# A minibinder interface on a Tetrahymena oxalate/formate antiporter protein

The target was an oxalate/formate antiporter protein from Tetrahymena thermophila, possibly just one domain of it. The site combined a helical face rich in alanine, glycine and serine with neighboring strands bearing larger hydrophobic side chains.

Target sequence: MKKIGNEGASGLNSALANCINLSNLTLNLCFNQIGEVGASGLGSALANCINLSNLTLDLDRNQIGAIGASGLGSALANCINLSNLTLSLSQKQFICFGL

Starting minibinder, 89 residues: MSPMEKVLKILEGVPEEYHDTLIILADILLIRLRRYGPEYEFSIAPDPSVPPEALEGLKKIVRVMLEDAGASEEDIEKKVKEVEDNYNN

Predicted starting complex, target first:
């Protein structure tokens, strides 16, 4: 599991570089204060992960807002191979499968 | 009223801590159902400890998105029941 803090765009891009070739990714972003801008950056990076089929994402306490959430959802919708998504909030999960 | 405007209205009855998660799910469903049609396959299994208000919000969102895509009432009822069955299992 990899935590990504409030570090700049280069840190986020570096952390996700290996994810381009991966089919499984778990991101714990809990308490990272990602915000609306960070959520957009995360969405852009995930949209480039065309081989991603399983994603677990913990966004608890990140204050991404409705616009950030919508941007991230749109990006995940474009992950055409994504079939299993687990969205986690303080250990409470919404598991999406069979996509 | 647009599907996402309906979602924001639904969220008024849902605890705020679930809003971002439900918005993410709503956008995924909206885009994929519009792209692939009402027969697009998906399944959602909410954690059993999620409060009933969040479950009901999710069920309403699933209905909104299937209605937007033109799904039959029979197919909508089946999918909504599946979400509740997954929650209860």
């Amino acid at each position: 599991m990899k935590k990504i803090g409030n570090e700049g765009a280069s840190g986020l891009n570096s952390a996700l570089a290996n994810c381009i070739n991966l089919s499984n990714l778990t991101l714990n972003l809990c308490f990272n204060q990602i915000g609306e801008v960070g959520a957009s950056g995360l969405g852009s990076a995930l949209a480039n992960c065309i081989n991603l089929s399983n994603l677990t994402l913990d966004l608890d306490r990140n204050q991404i807002g409705a616009i950030g959430a919508s941007g991230l959802g749109s990006a995940l919708a474009n992950c055409i191979n994504l079939s299993n998504l687990t969205l986690s909030l303080s250990q409470k999960q919404f598991i999406c499968f069979g996509l | 009223m647009s599907p996402m405007e309906k979602v924001l209205k639904i969220l008024e009855g849902v605890p705020e801590e679930y809003h971002d998660t439900l918005i993410i799910l709503a956008d995924i469903l909206l885009i994929r159902l519009r792209r692939y049609g009402p027969e697009y396959e998906f399944s959602i299994a909410p954690d059993p400890s999620v409060p009933p208000e969040a479950l009901e919000g999710l069920k309403k969102i699933v209905r909104v998105m299937l209605e937007d895509a033109g799904a039959s009432e029979e197919d909508i009822e089946k999918k909504v029941k599946e979400v509740e069955d997954n929650y209860n299992n």

All structures and binding outcomes here came from computation, and none was measured. In each round, a script made replacements in the baseline, meaning the best binder so far. They always came in groups, so explanations for single residues are inferences.

## The second helix and flanking loops

Round 1 made Tyr18→Asp and Ser49→Gln, for a large predicted loss. Binder Tyr18, in the second helix, had rested against target Leu89 and Phe94, while loop residue Ser49 only grazed target Lys92. The variant could not be placed reliably, but a short, charged side chain was plausibly a poor partner for that hydrophobic patch.

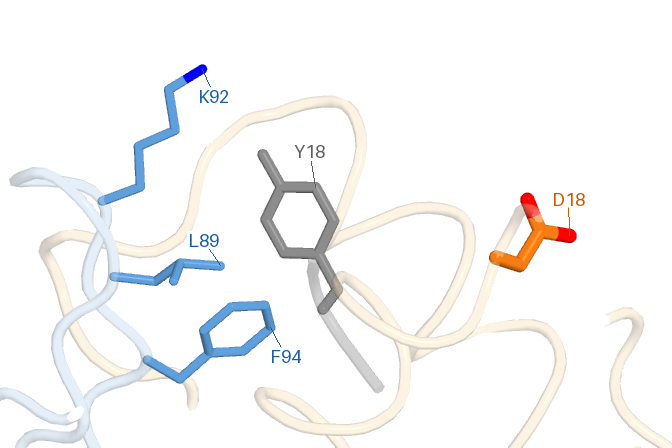
Tyr18→Asp laid onto the earlier pose near target Leu89, Lys92 and Phe94, with the old side chain gray, the new one orange and target residues blue. In every panel, a dashed line is a polar contact in that particular model; a bond that most other predictions lack is treated as absent in the text.

Round 2, Tyr18→Phe with Ser43→Pro, left the prediction about level, and the baseline stayed. Phe18 still met target Leu89, though not Phe94. Proline, which has no amide hydrogen, lost the binder strand's backbone hydrogen bond to target Phe97. New bonds from binder Asp27 to target Ser74 may have compensated.

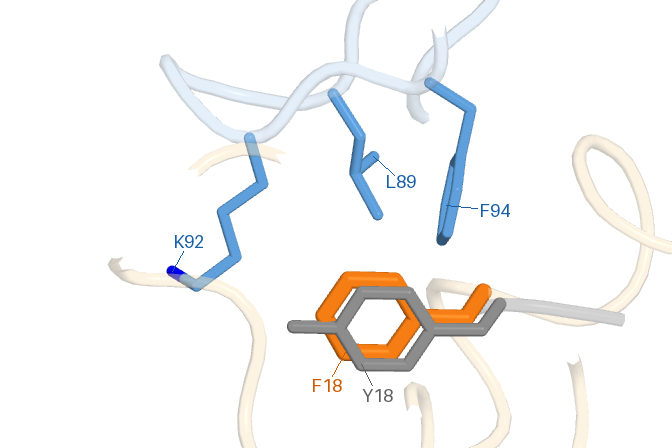
Tyr18→Phe beside target Leu89, Lys92 and Phe94.

Ile23→Phe and Tyr40→Phe brought a predicted loss in round 3. Binder Ile23 had covered Ala66, Ala69 and Ser70 on the target helix, and Tyr40 had reached from a loop to target Leu99. With no dependable structure, crowding by the new ring could not be distinguished from an effect of the missing hydroxyl.

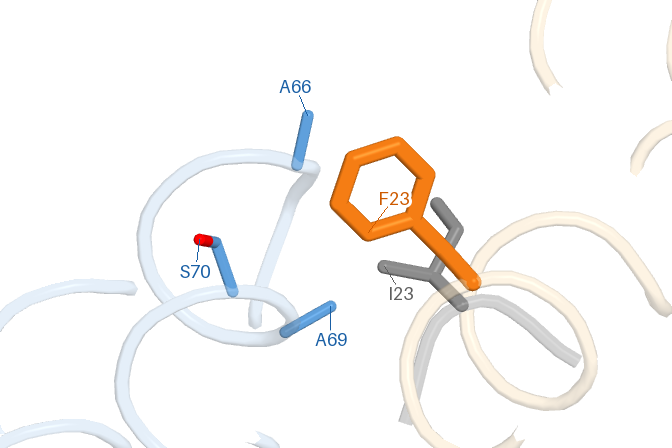
Ile23→Phe with target Ala66, Ala69 and Ser70.

In round 4, Ile28→Glu and Arg32→Ile produced a large predicted loss. Along the binder helix, Ile28 had sat against target Gly73 and Leu76, and Arg32 had hydrogen-bonded to the target backbone at Ala77, Cys79 and Leu82. The new arrangement was uncertain, but burying a charge and removing those hydrogen-bond donors could both have hurt.

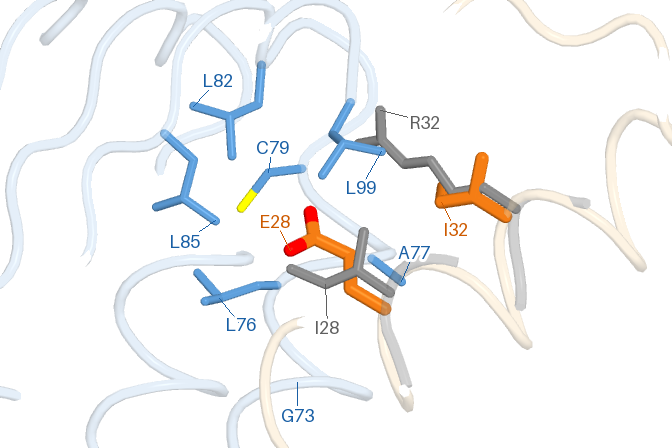
Ile28→Glu and Arg32→Ile near target Gly73, Leu76, Ala77, Cys79 and Leu82.

## The binder strand and the target's tail

Round 5 combined Glu41→Leu, Phe42→Trp, Ala45→Glu and Val50→Lys, with essentially no predicted change, and was not kept. Leu41 gained a backbone bond to target Gly98, and Trp42 leaned on target Phe97. Position 45's backbone bond moved from target Ile95 to Phe94, while Lys50 traded target Phe94 for a backbone bond to Gln91. Reliance on main-chain pairing may explain this tolerance.

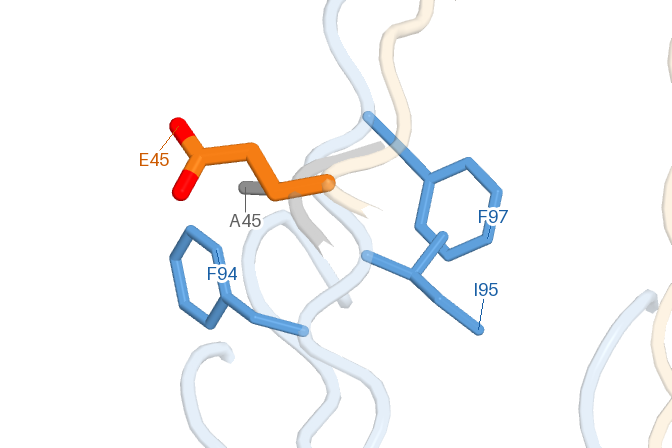
Ala45→Glu alongside target Phe94, Ile95 and Phe97.

Leu25→Ile and Tyr40→Arg gave neither a predicted gain nor a loss in round 6, leaving the baseline in place. Ile25, in the second helix, retained target Leu87 and Phe94 and added Cys96. Arg40 exchanged tyrosine's contact with target Leu99 for hydrogen bonds to the backbone of target Gly98 and Leu99, apparently an even trade.

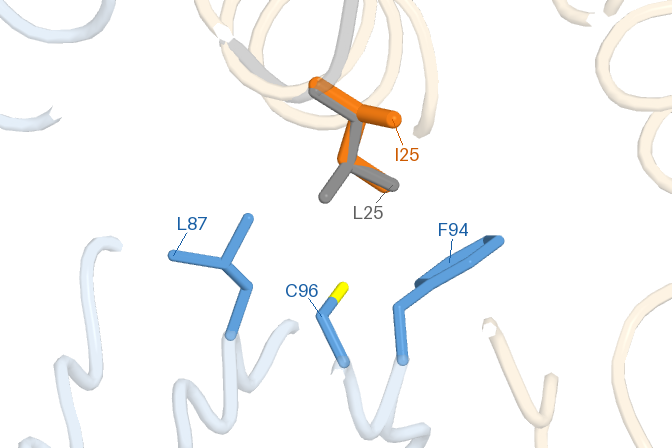
Leu25→Ile with target Leu87, Phe94 and Cys96.

Round 7 introduced Glu41→Asp and Val64→Ile, a predicted gain that became the baseline. Binder position 41 only brushed target Gly98 and Leu99 before and after, and position 64, in the third helix, made no lasting contact. Elsewhere, binder Asp27 gained hydrogen bonds to target Ser74, and binder Ile28 reached target Ala77. The replaced residues' own contacts did not explain the gain.

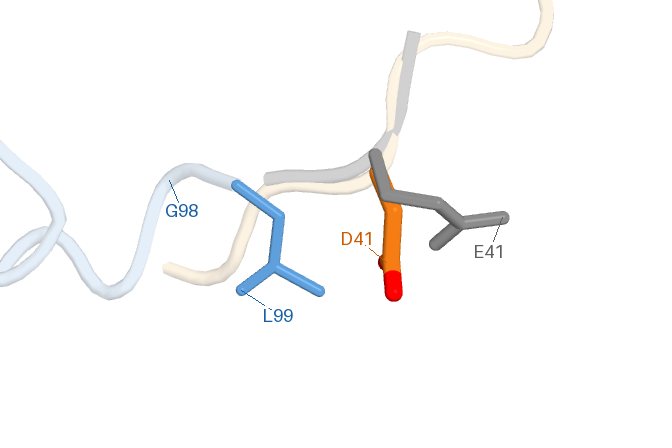
Glu41→Asp near target Gly98 and Leu99.

## Where the two helices met

Round 8 tested Arg32→Lys with Asp47→Asn and returned a predicted loss. Lys32 held the bond to target Ala77's backbone but dropped the one to Cys79, while loop position 47 stayed against target Gln93. Arginine's broad guanidinium group can bridge neighboring carbonyls, and positive charge alone was perhaps no substitute.

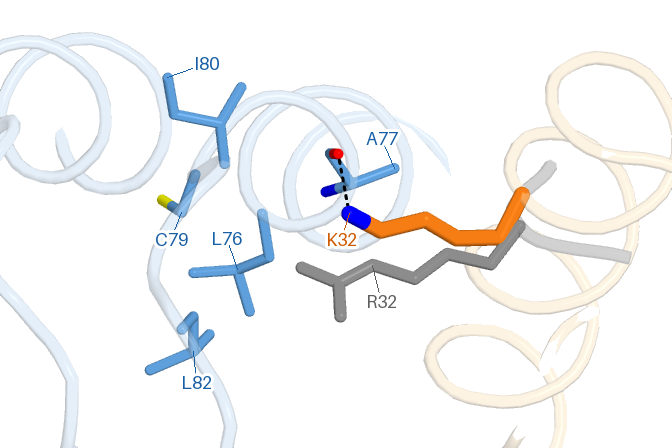
Arg32→Lys among target Leu76, Ala77, Cys79, Ile80 and Leu82.

Thr21→Ser, Arg32→Leu, Ser43→Asp and Ala45→Gln led to a predicted loss in round 9. Without threonine's methyl, binder Ser21 touched target Leu87 but no longer Phe94. Leu32 lay against target Ala77 without arginine's hydrogen bonds. Asp43 and Gln45 formed backbone bonds to target Gly98 and Cys96, seemingly too little to compensate.

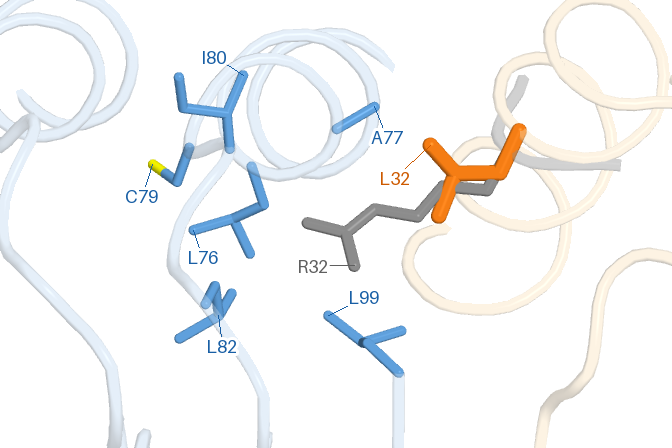
Arg32→Leu near target Ala77, Cys79 and Leu82.

For round 10, Asp27→Phe and Arg32→Ala, the predicted loss was large. Binder Asp27 had hydrogen-bonded to target Ser70 and Ser74, and Arg32 to the backbone at the target helix's end. Neither new side chain could make those bonds, and a rigid ring may have crowded the helices, although no trustworthy complex emerged to show it.

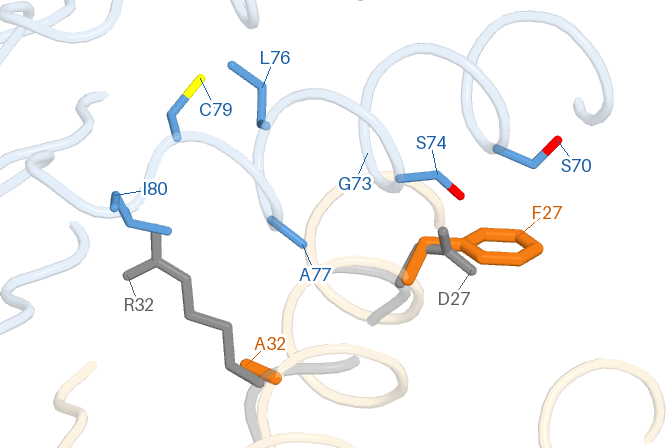
Asp27→Phe and Arg32→Ala with target Ser70, Gly73, Ser74, Ala77 and Cys79.

Round 11 made Ile23→Gln, Ile24→Val, Phe42→Arg and Ile44→Phe, at a predicted loss. Gln23 only skimmed target Ala66 and Ser70, whereas Val24 retained target Ala69 and Leu87 and added Gly73. Arg42 engaged target Gly98 and Leu99, and Phe44 met target Cys96. Weaker nonpolar coverage at binder position 23 was one likely cost, as was binder Tyr18's separation from target Leu89.

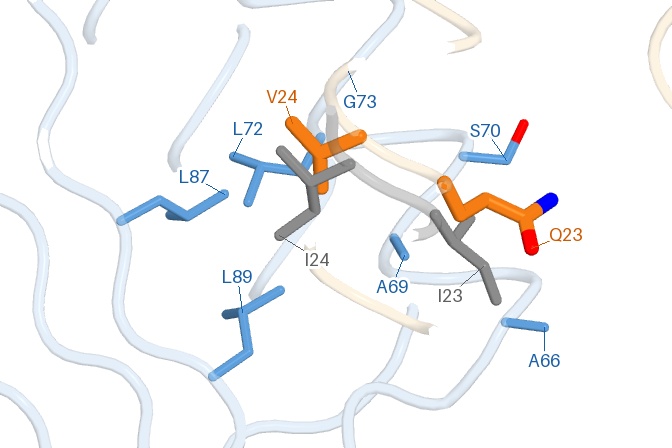
Ile24→Val and Ile23→Gln facing target Ala66, Ala69, Ser70, Gly73 and Leu87.

## The seam between target helix and strands, and its borders

With Ile24→Gln and Ser49→Asp, round 12 showed a large predicted loss. Binder Ile24 had spanned Ala69 on the target helix and Leu87 on the target strand, while Ser49 had no persistent partner. The variant's position was unresolved, but a polar amide in this greasy seam seemed the likelier cause.

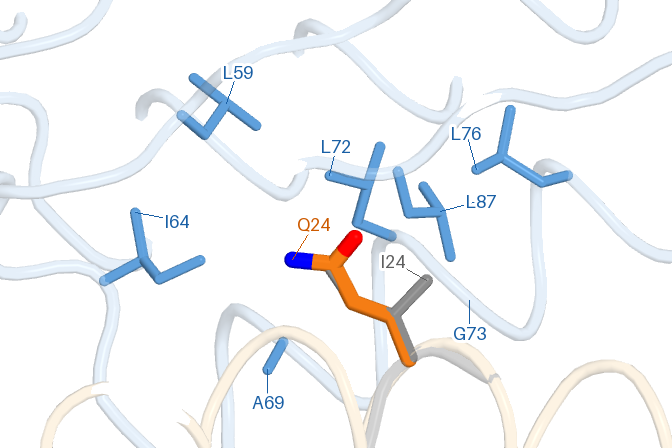
Ile24→Gln amid target Ala69, Leu72, Leu76 and Leu87.

Round 13 brought together Thr21→Val, Ile24→Leu, Arg32→Leu and Arg35→Glu, and a large predicted loss followed. Binder Thr21 and Ile24 had shared target Leu87, while Arg32 had bonded to the target backbone and Arg35 to target Asn78. No convincing placement was found. Removing both arginines could have masked any effect of the two milder replacements.

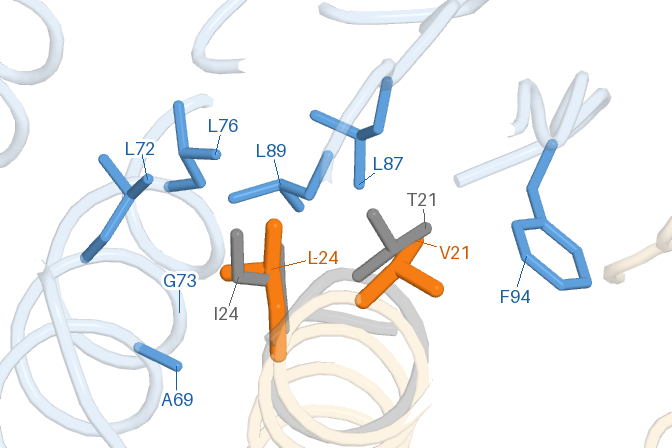
Ile24→Leu and Thr21→Val near target Ala69, Leu87, Leu89 and Phe94.

Tyr18→Trp and Ser43→Val were predicted to be roughly neutral in round 14 and were not carried forward. Trp18 kept target Leu89 and extended to Gln93 and Ile95, while Val43 made a backbone bond to target Gly98. This edge apparently had room for a larger aromatic ring without rewarding the extra contact.

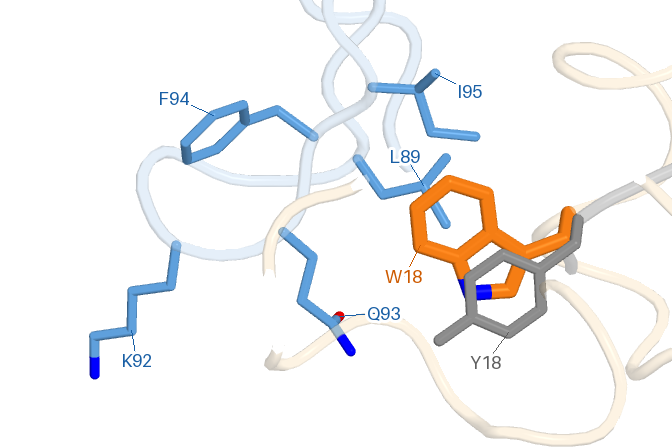
Tyr18→Trp beside target Leu89, Gln93 and Ile95.

Round 15 paired Tyr40→Glu with Val50→Pro, resulting in a large predicted loss. In the binder's loops, Tyr40 had lightly touched target Leu99, and Val50 had pressed against target Phe94. The complex could not be modelled with confidence. Since lysine had been tolerated at 50, proline's backbone constraint or the negative charge at 40 seemed more suspect than the absence of valine.

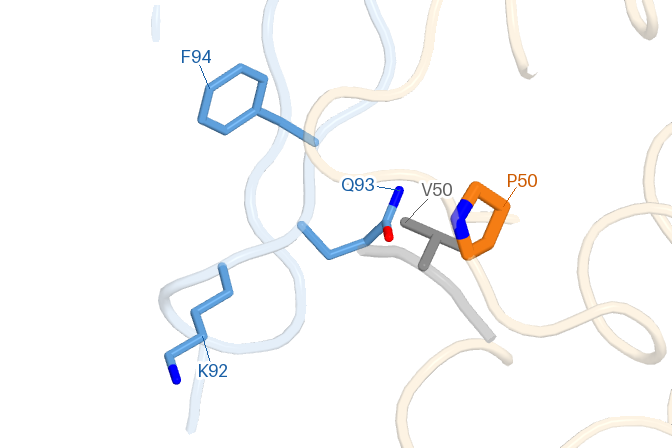
Val50→Pro with target Lys92, Gln93 and Phe94.

Round 16 paired Thr21→Ile with Ile24→Ala, yielding a large predicted gain and a new baseline. Where binder Thr21 had met target Leu87 and Phe94, Ile21 lay across target Leu87, Leu89 and Ile95. Ala24 kept only target Ala69, and binder Asp20 gained a hydrogen bond to target Ala66's backbone.

Hydrophobic bulk had effectively moved one turn along the binder helix. Isoleucine plausibly suited the target's leucines better than polar threonine, while alanine may have let the helices settle together. Neither replacement was tested alone.

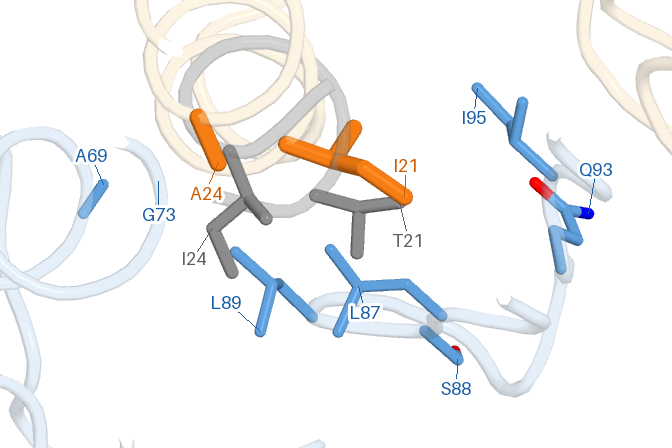
Thr21→Ile and Ile24→Ala facing target Ala69, Leu87, Leu89 and Ile95.

In round 17, Asp27→Met, Leu29→Ile, Asp41→Gly and Pro46→Arg gave a predicted gain, and all were kept. Met27 gave up the hydrogen bonds to target Ser70 and Ser74 but lay along both and Gly73. A flexible, uncharged chain may have covered this shallow surface at a lower desolvation cost. Arg46 met target Phe94 more fully than proline had, Gly41 still only grazed the target's tail, and position 29 remained without a stable contact.

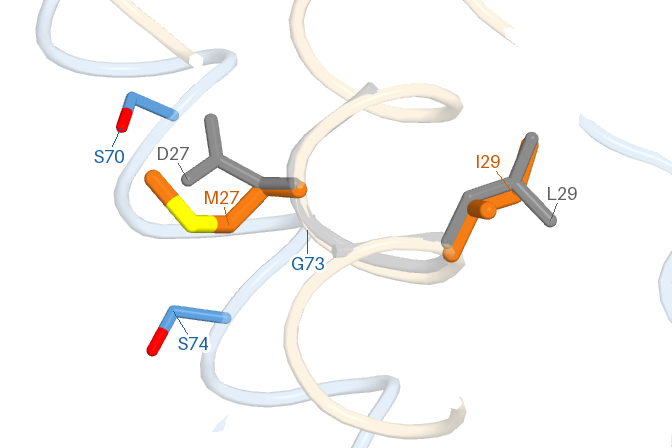
Asp27→Met and Leu29→Ile, shown with target Ser70, Gly73 and Ser74.

## The whole interface

Round 17 produced the best design overall, with a confidently modelled interface and a large predicted gain over the start. It carried Thr21→Ile, Ile24→Ala, Asp27→Met, Leu29→Ile, Glu41→Gly (by way of Asp), Pro46→Arg and Val64→Ile.

Final sequence: MSPMEKVLKILEGVPEEYHDILIALAMIILIRLRRYGPEYGFSIARDPSVPPEALEGLKKIVRIMLEDAGASEEDIEKKVKEVEDNYNN

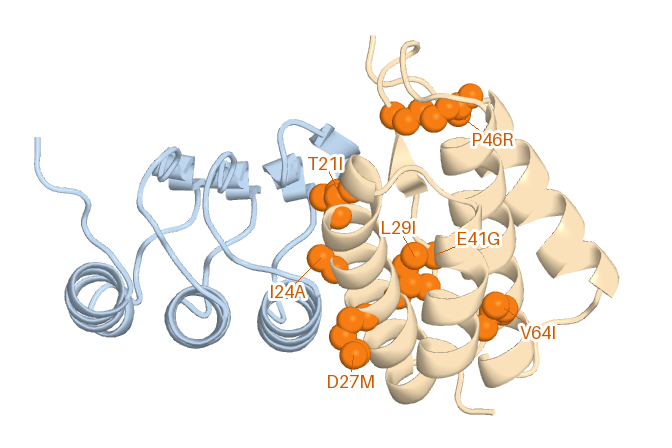
The final complex, with the target pale blue, the binder pale orange and side chains that differ from the start as orange spheres.

The predictions favored a binder whose second helix presented a mostly nonpolar face. Binder Ile21 covered target Leu87, Leu89 and Phe94, paired with a small Ala24 opposite target Ala69. Binder Ile23, Met27, Ile28 and Ile31 followed the target helix. Hydrogen bonds to the target backbone flanked that face, from binder Asp20 and Arg32, and every variant lacking that arginine showed a predicted loss.

At binder position 18, the predictions accepted tyrosine, phenylalanine or tryptophan. The retained tyrosine joined binder Leu25, Arg46, Val50 and Leu58 around target Phe94. Binder strand positions 43 and 45 paired with the target through their backbones and tolerated varied side chains.

With the caution that these changes all came in combinations, the predictions disfavored acidic residues at binder positions 18, 28 and 40, glutamine at 23 or 24, phenylalanine at 23 or 27, proline at 50, and even lysine in place of Arg32.